# Mutating a minibinder against a DUF1569 protein

The target is a DUF1569 domain-containing protein from Chitinophagaceae.

Target sequence: MKVDINKREELNKLFDEITETTTGSWGVMKAQNMIEHLAMIIEHSNGKRTIEQRTTDEEANAIKQKMIYSDMEIPQGLKSPLLPEEAAPFRFSNLDEAKKDLIKQLDDFEMYFKNNPEAKPTQPRMGPLNHNEWIILHNKHLTHHFKQFGVLVAE

Starting binder sequence: DREEKRIVRRFDKYMKKEFRRLERKVGGEDEDDIEQILEEFEFVFDFAIEYIVEQARYRMSEAEVDELAEILYEVMDREVEKFLRKYQ

Backbone model:
């Protein structure tokens, strides 16, 4: 019942279940907004963006323990604070192109750490995260939205 | 500036609404269970703020986005602290 970005064939089957008519249980994101959002977050970890840490090191470590090193899942009943009247404009012409971009960002993430195994790209709240920590975060984040959109069963 | 204020107002309204839901969910729970539930909510709030900030990058300068992010985290921290004071 959760995403594993390292299991690409299984992940691609989940992507195939998402269509133009797939809707979230809550929030104002359309399917393409959700896919583009996931891709943007992956970019924090694949060498394409540099993000400044916004917390003290003590705060970052506390947040990291909670979000990465606990088995806590994102609660499903909590509404996203999207702007209720407008979804963000699409970056890509259609959902399929957005999916290709997300797949590319995931491929670039894998290649980035293959070429830079000691890298620790910064997450704004948690500070520098290594490869495994980023995998855990991305797994939880994709799982959250796939449950939101009914691709995975919420429990 | 007007866009920033609009975003902050909507986030503030969202936080207050979600904390009213949280209060109903935790009614009658002991303090340790309430803390655990709040940690789960903070997890979602971190992702929500991250989403808002990334969407703002399409419409705002980096300096404006940094200011927006700071304000959103202050709103969250204030509401979390207010909630915790009810249960201490």
């Amino acid at each position: 019942m959760k995403v594993d970005i390292n299991k690409r064939e299984e992940l691609n089957k989940l992507f195939d279940e998402i269509t133009e008519t797939t809707t979230g249980s809550w929030g104002v994101m359309k399917a393409q907004n959700m896919i583009e959002h996931l891709a943007m977050i992956i970019e924090h970890s694949n060498g394409k963006r540099t993000i400044e840490q916004r917390t003290t090191d003590e705060e970052a470590n506390a947040i990291k323990q909670k979000m990465i090193y606990s088995d806590m899942e994102i609660p499903q009943g909590l509404k996203s604070p999207l702007l209720p009247e407008e979804a963000a404009p699409f970056r890509f012409s259609n959902l399929d192109e957005a999916k290709k971009d997300l797949i590319k960002q995931l491929d670039d993430f894998e290649m980035y750490f293959k070429n830079n195994p000691e890298a620790k790209p910064t997450q704004p709240r948690m500070g520098p995260l290594n490869h495994n920590e980023w995998i855990i975060l991305h797994n939880k984040h994709l799982t959250h939205h796939f449950k939101q959109f009914g691709v995975l069963v919420a429990e | 500036d007007r866009e920033e204020k609009r975003i902050v107002r909507r986030f503030d309204k969202y936080m207050k609404k979600e904390f009213r839901r949280l209060e109903r969910k935790v009614g009658g729970e002991d303090e340790d269970d309430i803390e655990q539930i709040l940690e789960e909510f903070e997890f979602v709030f971190d992702f929500a703020i991250e989403y808002i900030v990334e969407q703002a990058r399409y419409r705002m300068s980096e300096a404006e986005v940094d200011e927006l992010a700071e304000i959103l985290y202050e709103v969250m921290d204030r509401e979390v602290e207010k909630f915790l004071r009810k249960y201490q």

All structures and binding effects here come from computation rather than measurement, so treat them as plausible estimates.

## 1. Asp46 to Leu, Met76 to Arg

Q: Binder Asp46, in helix 2, forms a salt bridge with target Arg125, which Met76 in helix 3 only grazes. What if they become Leu and Arg?

A: Computed binding goes down, and the variant cannot be placed reliably on the target. Removing a negative charge and adding a positive one near that arginine may be responsible.

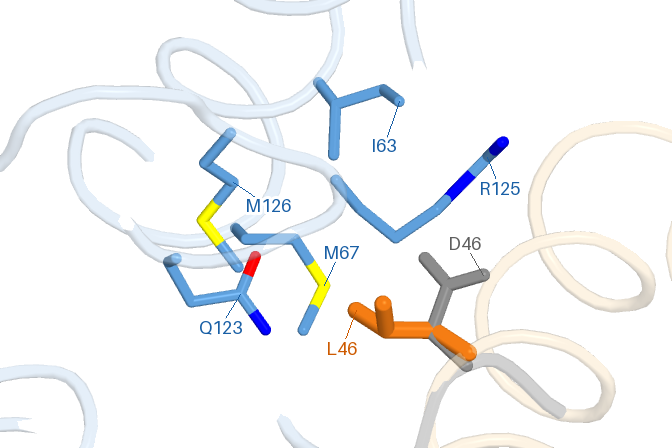
Asp46 to Leu, with the old side chain gray, the new one orange, and target residues, including Gln123 and Arg125, blue. Dashes in these pictures mark polar contacts in a single prediction; some don't hold up in repeat predictions, and the text doesn't count them.

## 2. Tyr14 to Lys, Phe41 to Leu

Q: Binder Tyr14, in helix 1, lies along target Lys79 to Pro81, hydrogen bonding to the backbone, while Phe41 in helix 2 touches target Leu78. How do Lys and Leu compare?

A: Computed binding is about level, so neither is kept. Lys14 hydrogen bonds to the target backbone at Pro81 and Leu83, and Leu41 still touches Leu78, suggesting this loop accepts alternative partners.

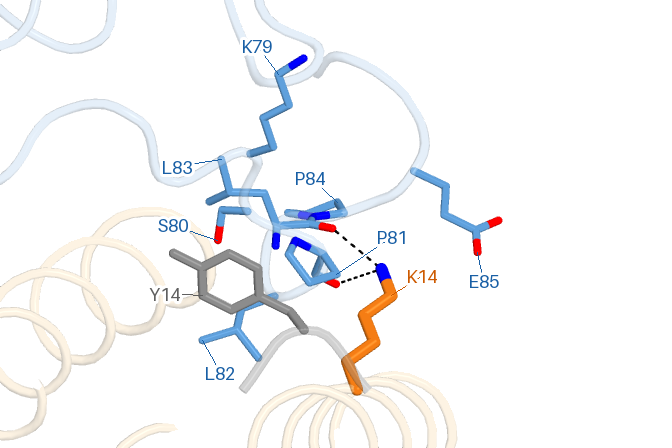
Tyr14 to Lys beside target residues Lys79 through Glu85.

## 3. Glu40 to Gln, Val44 to Gly

Q: In helix 2, Glu40 rests on target Met72 and Pro75, and Val44 on target Pro75 and Leu78. What follows from neutralizing one and removing the other's side chain?

A: Computed binding goes up, making this the running best. Gln40 adds a hydrogen bond to the backbone of target Glu73, while Gly44 makes little contact. Glycine may give the loop room, though the mutations are not tested separately.

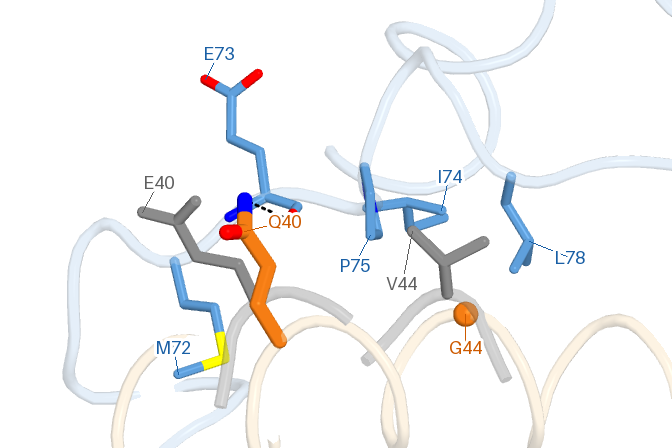
Glu40 to Gln and Val44 to Gly, with target Met72, Glu73, Pro75 and Leu78.

## 4. Ala69 to Gly

Q: Ala69, in helix 3, just brushes target Arg54. Does its methyl group matter?

A: Computed binding hardly moves, and Ala69 stays. Glycine brushes the same arginine, so there is probably little contact to lose.

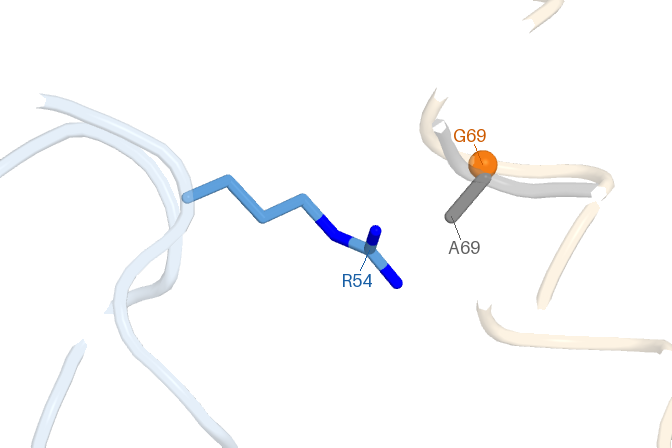
Ala69 to Gly near target Arg54.

## 5. Gln40 to Leu, Val53 to Trp

Q: Binder Gln40 hydrogen bonds to target Glu73, and Val53, further along helix 2, scarcely reaches target Arg54. What do Leu and Trp do here?

A: They send computed binding down, leaving no trustworthy bound structure. Leucine cannot make that hydrogen bond and tryptophan may be too bulky, but both explanations are guesses.

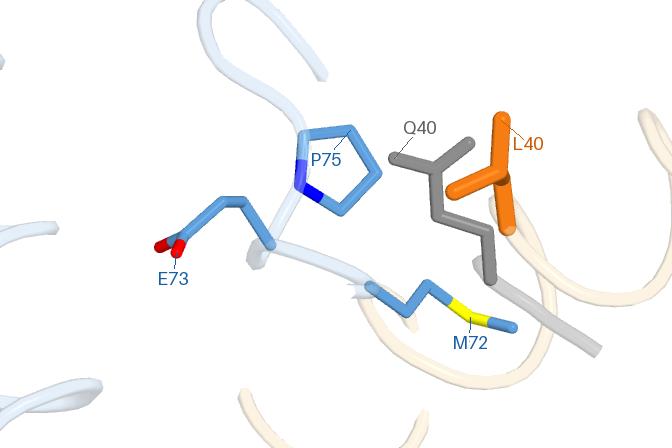
Gln40 to Leu, with target Met72, Glu73 and Pro75.

## 6. Asp46 to Tyr, Tyr51 to Phe

Q: Binder Asp46 pairs with target Arg125, while Tyr51 in helix 2 contacts target Met29, His37 and Leu82. What if they become Tyr and Phe?

A: Computed binding holds roughly steady, and the running best stands. Tyr46 lies against target Met67 and Arg125 and hydrogen bonds to Gln123, perhaps offsetting the lost salt bridge. Phe51 retains the Met29 and His37 contacts.

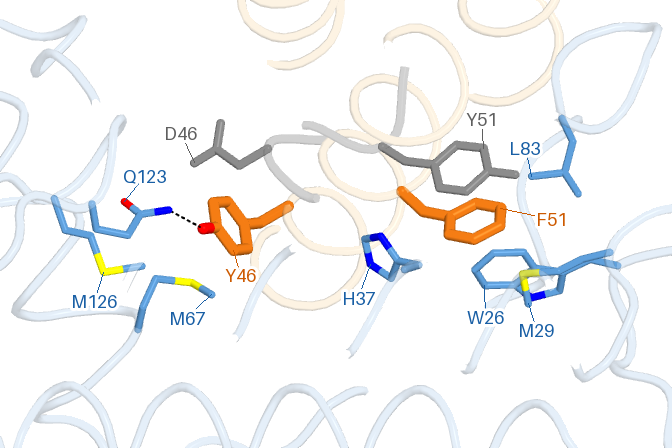
Asp46 to Tyr and Tyr51 to Phe, with target Met29, His37, Met67 and Gln123.

## 7. Glu39 to Asp, Val80 to Ile

Q: Glu39 in helix 2 forms a salt bridge with target Lys66, while Val80 in helix 3 has no lasting target contact. What about a shorter acid and a larger hydrophobe?

A: Up goes computed binding, and both mutations carry forward. Asp39 keeps the bridge, Ile80 stays off the target, and binder Phe47 gains contact with target Leu137. These contacts offer no clear explanation.

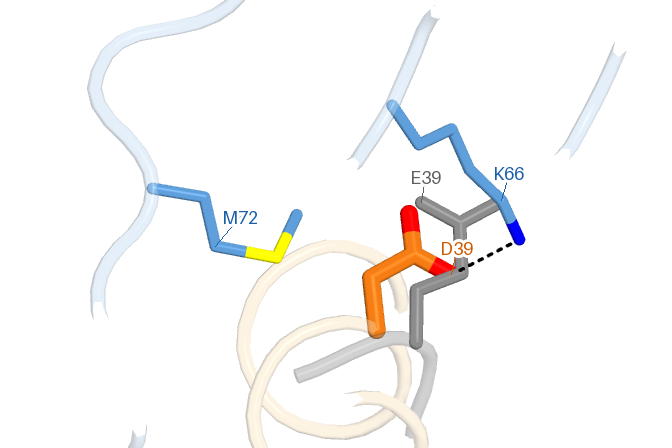
Glu39 to Asp beside target Lys66 and Met72.

## 8. Phe43 to His, Arg57 to Asn

Q: In helix 2, Phe43 nestles among target Met67, Met72, Ile74 and Leu137, while Arg57 sits near the like-charged target Arg49 and Arg54. How do His and Asn fare?

A: Computed binding goes down. His43 loses Ile74 and Leu137, and Asn57 hardly reaches Arg49. Lost hydrophobic packing probably outweighs any relief from repulsion.

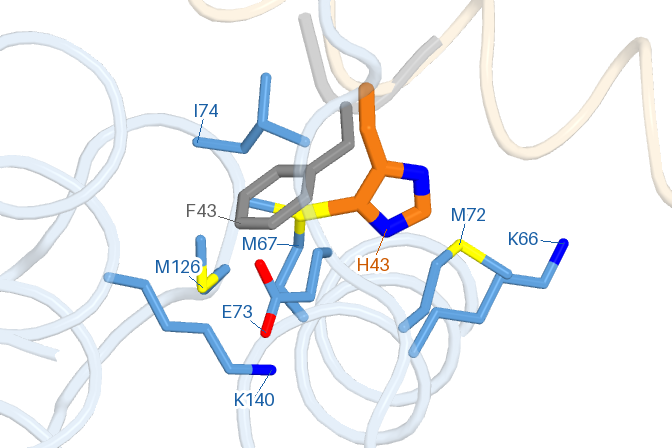
Phe43 to His, with target Lys66, Met67, Met72 and Ile74.

## 9. Ala48 to Ile, Glu70 to Asp

Q: Ala48 in helix 2 touches target Pro81, and Glu70 in helix 3 has no regular target partner. What if the first grows and the second shrinks?

A: Computed binding goes up sharply, giving a new running best. Ile48 presses against target Leu78, and Asp70 forms a salt bridge with target Arg54. Added hydrophobic burial, charge pairing or both could account for the gain.

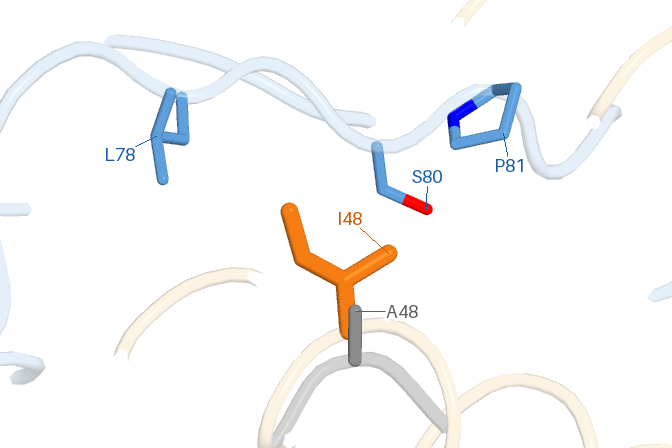
Ala48 to Ile, with target Leu78, Ser80 and Pro81.

## 10. Asp46 to Ile

Q: Binder Asp46 still pairs with target Arg125. What does isoleucine do as the only mutation?

A: Computed binding goes down steeply. Ile46 touches target Met67 and Arg125, but the binder shifts and its Tyr14 loses a hydrogen bond to the target backbone. Since the earlier tyrosine variant is tolerated, this position seems to need a polar group, though not necessarily a charge.

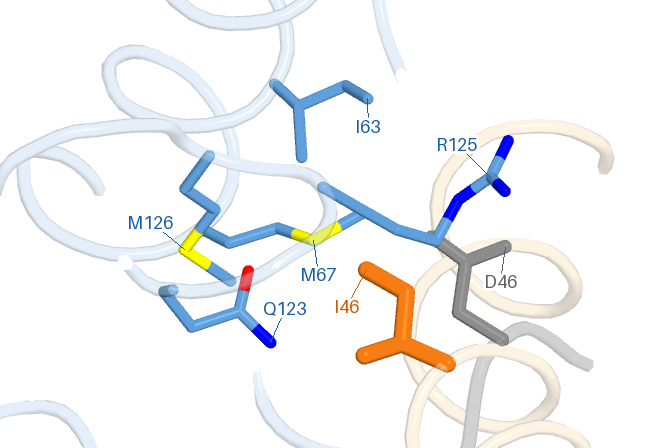
Asp46 to Ile, with target Met67, Gln123 and Arg125.

## 11. Glu50 to Gln

Q: Glu50, in helix 2, leans on target Pro124. What happens when its acid becomes an amide?

A: Computed binding goes up, and Gln50 joins the running best. It adds contact with target Ile41 and a hydrogen bond to target His44, suggesting a neutral group suits this partly hydrophobic spot. Binder Asp46 trades its salt bridge for a hydrogen bond to target Gln123.

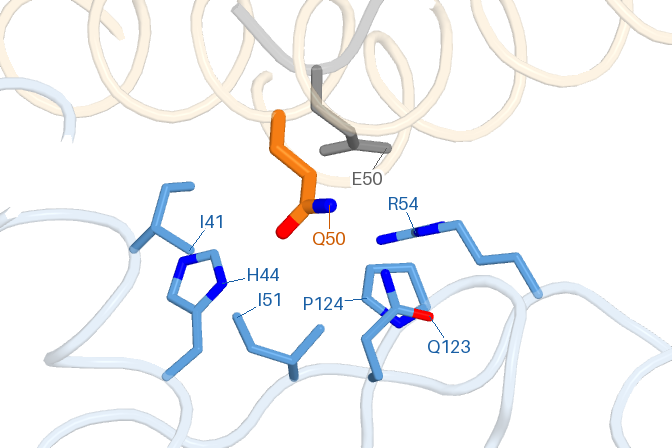
Glu50 to Gln, with target Ile41, His44 and Pro124.

## 12. Tyr51 to Ile, Gln55 to Tyr

Q: Binder Tyr51 touches target His37 and Leu82, and Gln55, one turn along, touches target Ala88. What if the aromatic ring moves from 51 to 55?

A: The move takes computed binding down. Ile51 keeps only His37, while Tyr55 picks up Leu82. With Phe tolerated earlier, position 51 may prefer a ring, although Tyr55 could also be at fault.

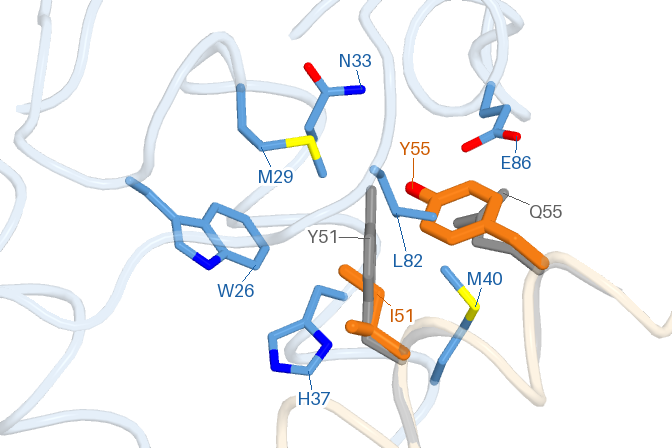
Tyr51 to Ile and Gln55 to Tyr, with target Met29, His37 and Leu82.

## 13. Glu42 to Gln, Phe47 to Met

Q: In helix 2, Glu42 forms a salt bridge with target Arg125, and Phe47 sits against target Ile74, Leu137 and His141. What is the effect of Gln and Met?

A: Computed binding goes down by a wide margin. Gln42 loses the bridge and Met47 retains only His141, so either loss could be the cause.

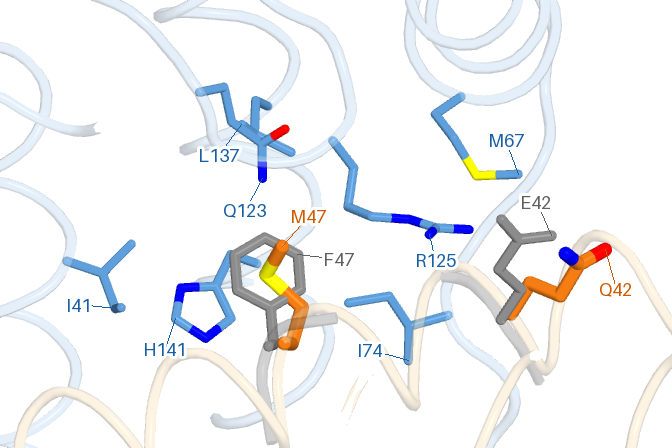
Glu42 to Gln and Phe47 to Met, with target Ile74, Arg125, Leu137 and His141.

## 14. Phe43 to Ala, Phe47 to His

Q: Both binder phenylalanines contact target Ile74 and Leu137. How does this patch respond to a methyl group and a polar ring?

A: Computed binding goes down. Ala43 makes almost no contact, while His47 hydrogen bonds to target His141 and His145. Those bonds apparently cannot replace the missing packing.

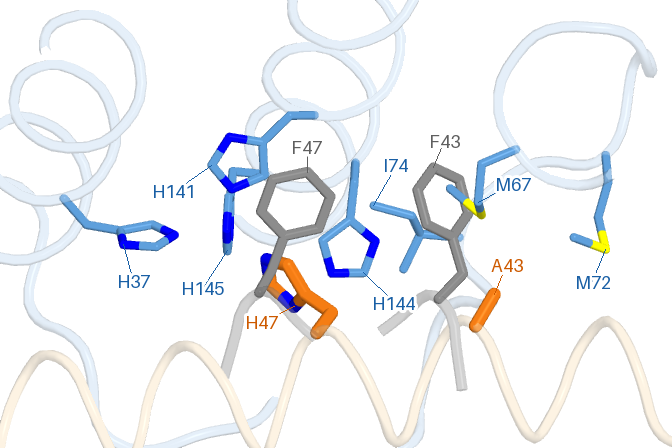
Phe43 to Ala and Phe47 to His, with target Met67, Ile74, His141 and His145.

## 15. Glu54 to Ala, Arg57 to Trp

Q: Glu54 in helix 2 touches target Met40 and hydrogen bonds to target His44, while binder Arg57 still faces target Arg49. What if they become Ala and Trp?

A: This variant brings computed binding down. Ala54 keeps Met40 and Trp57 lies against Arg49, but binder positions 50 and 54 both lose their hydrogen bonds to His44, which may contribute.

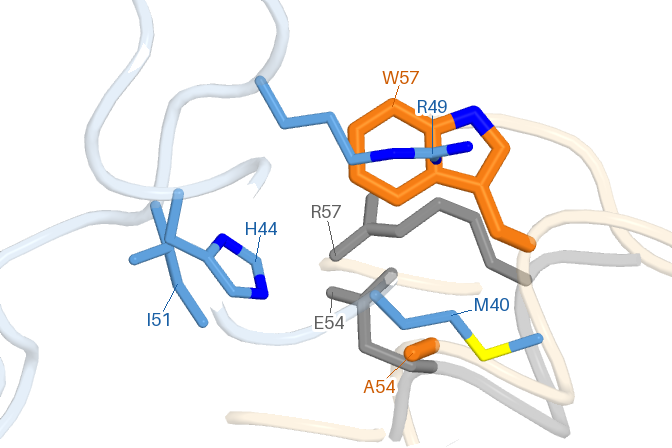
Glu54 to Ala and Arg57 to Trp, with target Met40, His44 and Arg49.

## 16. Arg57 to Glu, Tyr73 to Phe

Q: Binder Arg57 remains beside target Arg49, and Tyr73 in helix 3 rests on target Arg54, Pro124 and Arg125. What comes of reversing the charge and dropping the hydroxyl?

A: Computed binding goes up, and both mutations are kept. Glu57 forms a salt bridge with Arg49, while Phe73 keeps the same neighbors. Turning repulsion into attraction is a plausible reason, though Phe73 may also help.

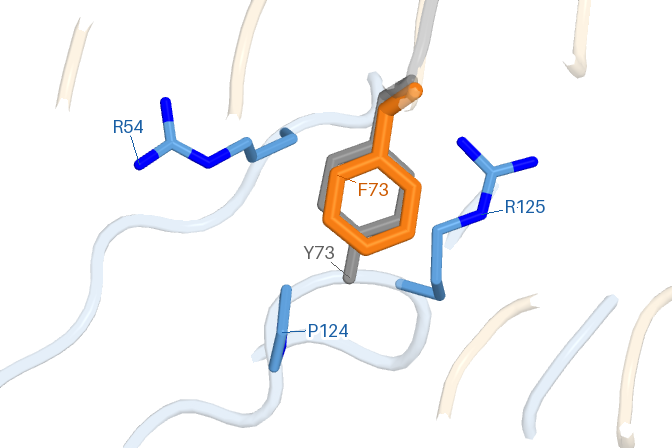
Tyr73 to Phe, with target Arg54, Pro124 and Arg125.

## What this target wants from a binder

Variant 16 is the overall best, with computed binding far above the start. It accumulates Glu39 to Asp, Glu40 to Gln, Val44 to Gly, Ala48 to Ile, Glu50 to Gln, Arg57 to Glu, Glu70 to Asp, Tyr73 to Phe and Val80 to Ile.

Final binder sequence: DREEKRIVRRFDKYMKKEFRRLERKVGGEDEDDIEQILDQFEFGFDFIIQYIVEQAEYRMSEAEVDELADILFEVMDREIEKFLRKYQ

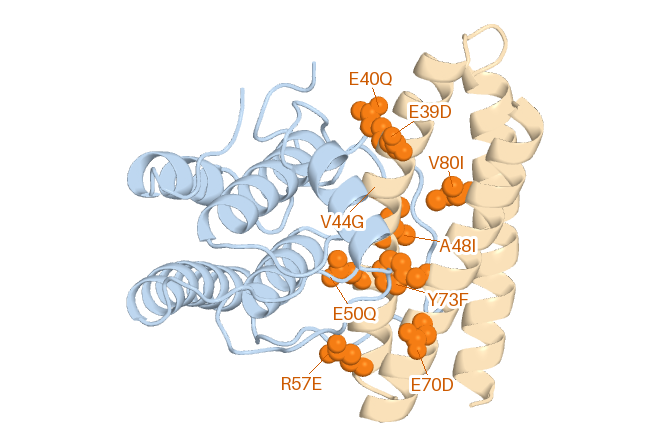
The final complex, with the target pale blue, the binder pale orange and side chains that differ from the start as orange spheres.

The predictions favor a hydrophobic center on binder helix 2: Phe43 and Phe47 against target Ile74 and Leu137, Ile48 against target Leu78, and an aromatic ring at 51. Around it, they favor polar binder side chains at 40, 46, 50 and 54, with room for glycine at 44. Only Gln50 shows its benefit in isolation.

At the rim, the favored designs face the target's positive charges with acids: binder Asp39 with target Lys66, Glu42 with Arg125, Glu57 with Arg49 and Asp70 with Arg54.

The predictions argue against a purely aliphatic side chain at binder position 46. Paired mutations also caution against replacing the central phenylalanines with smaller or more polar residues, or stripping the polar groups from positions 40 and 54.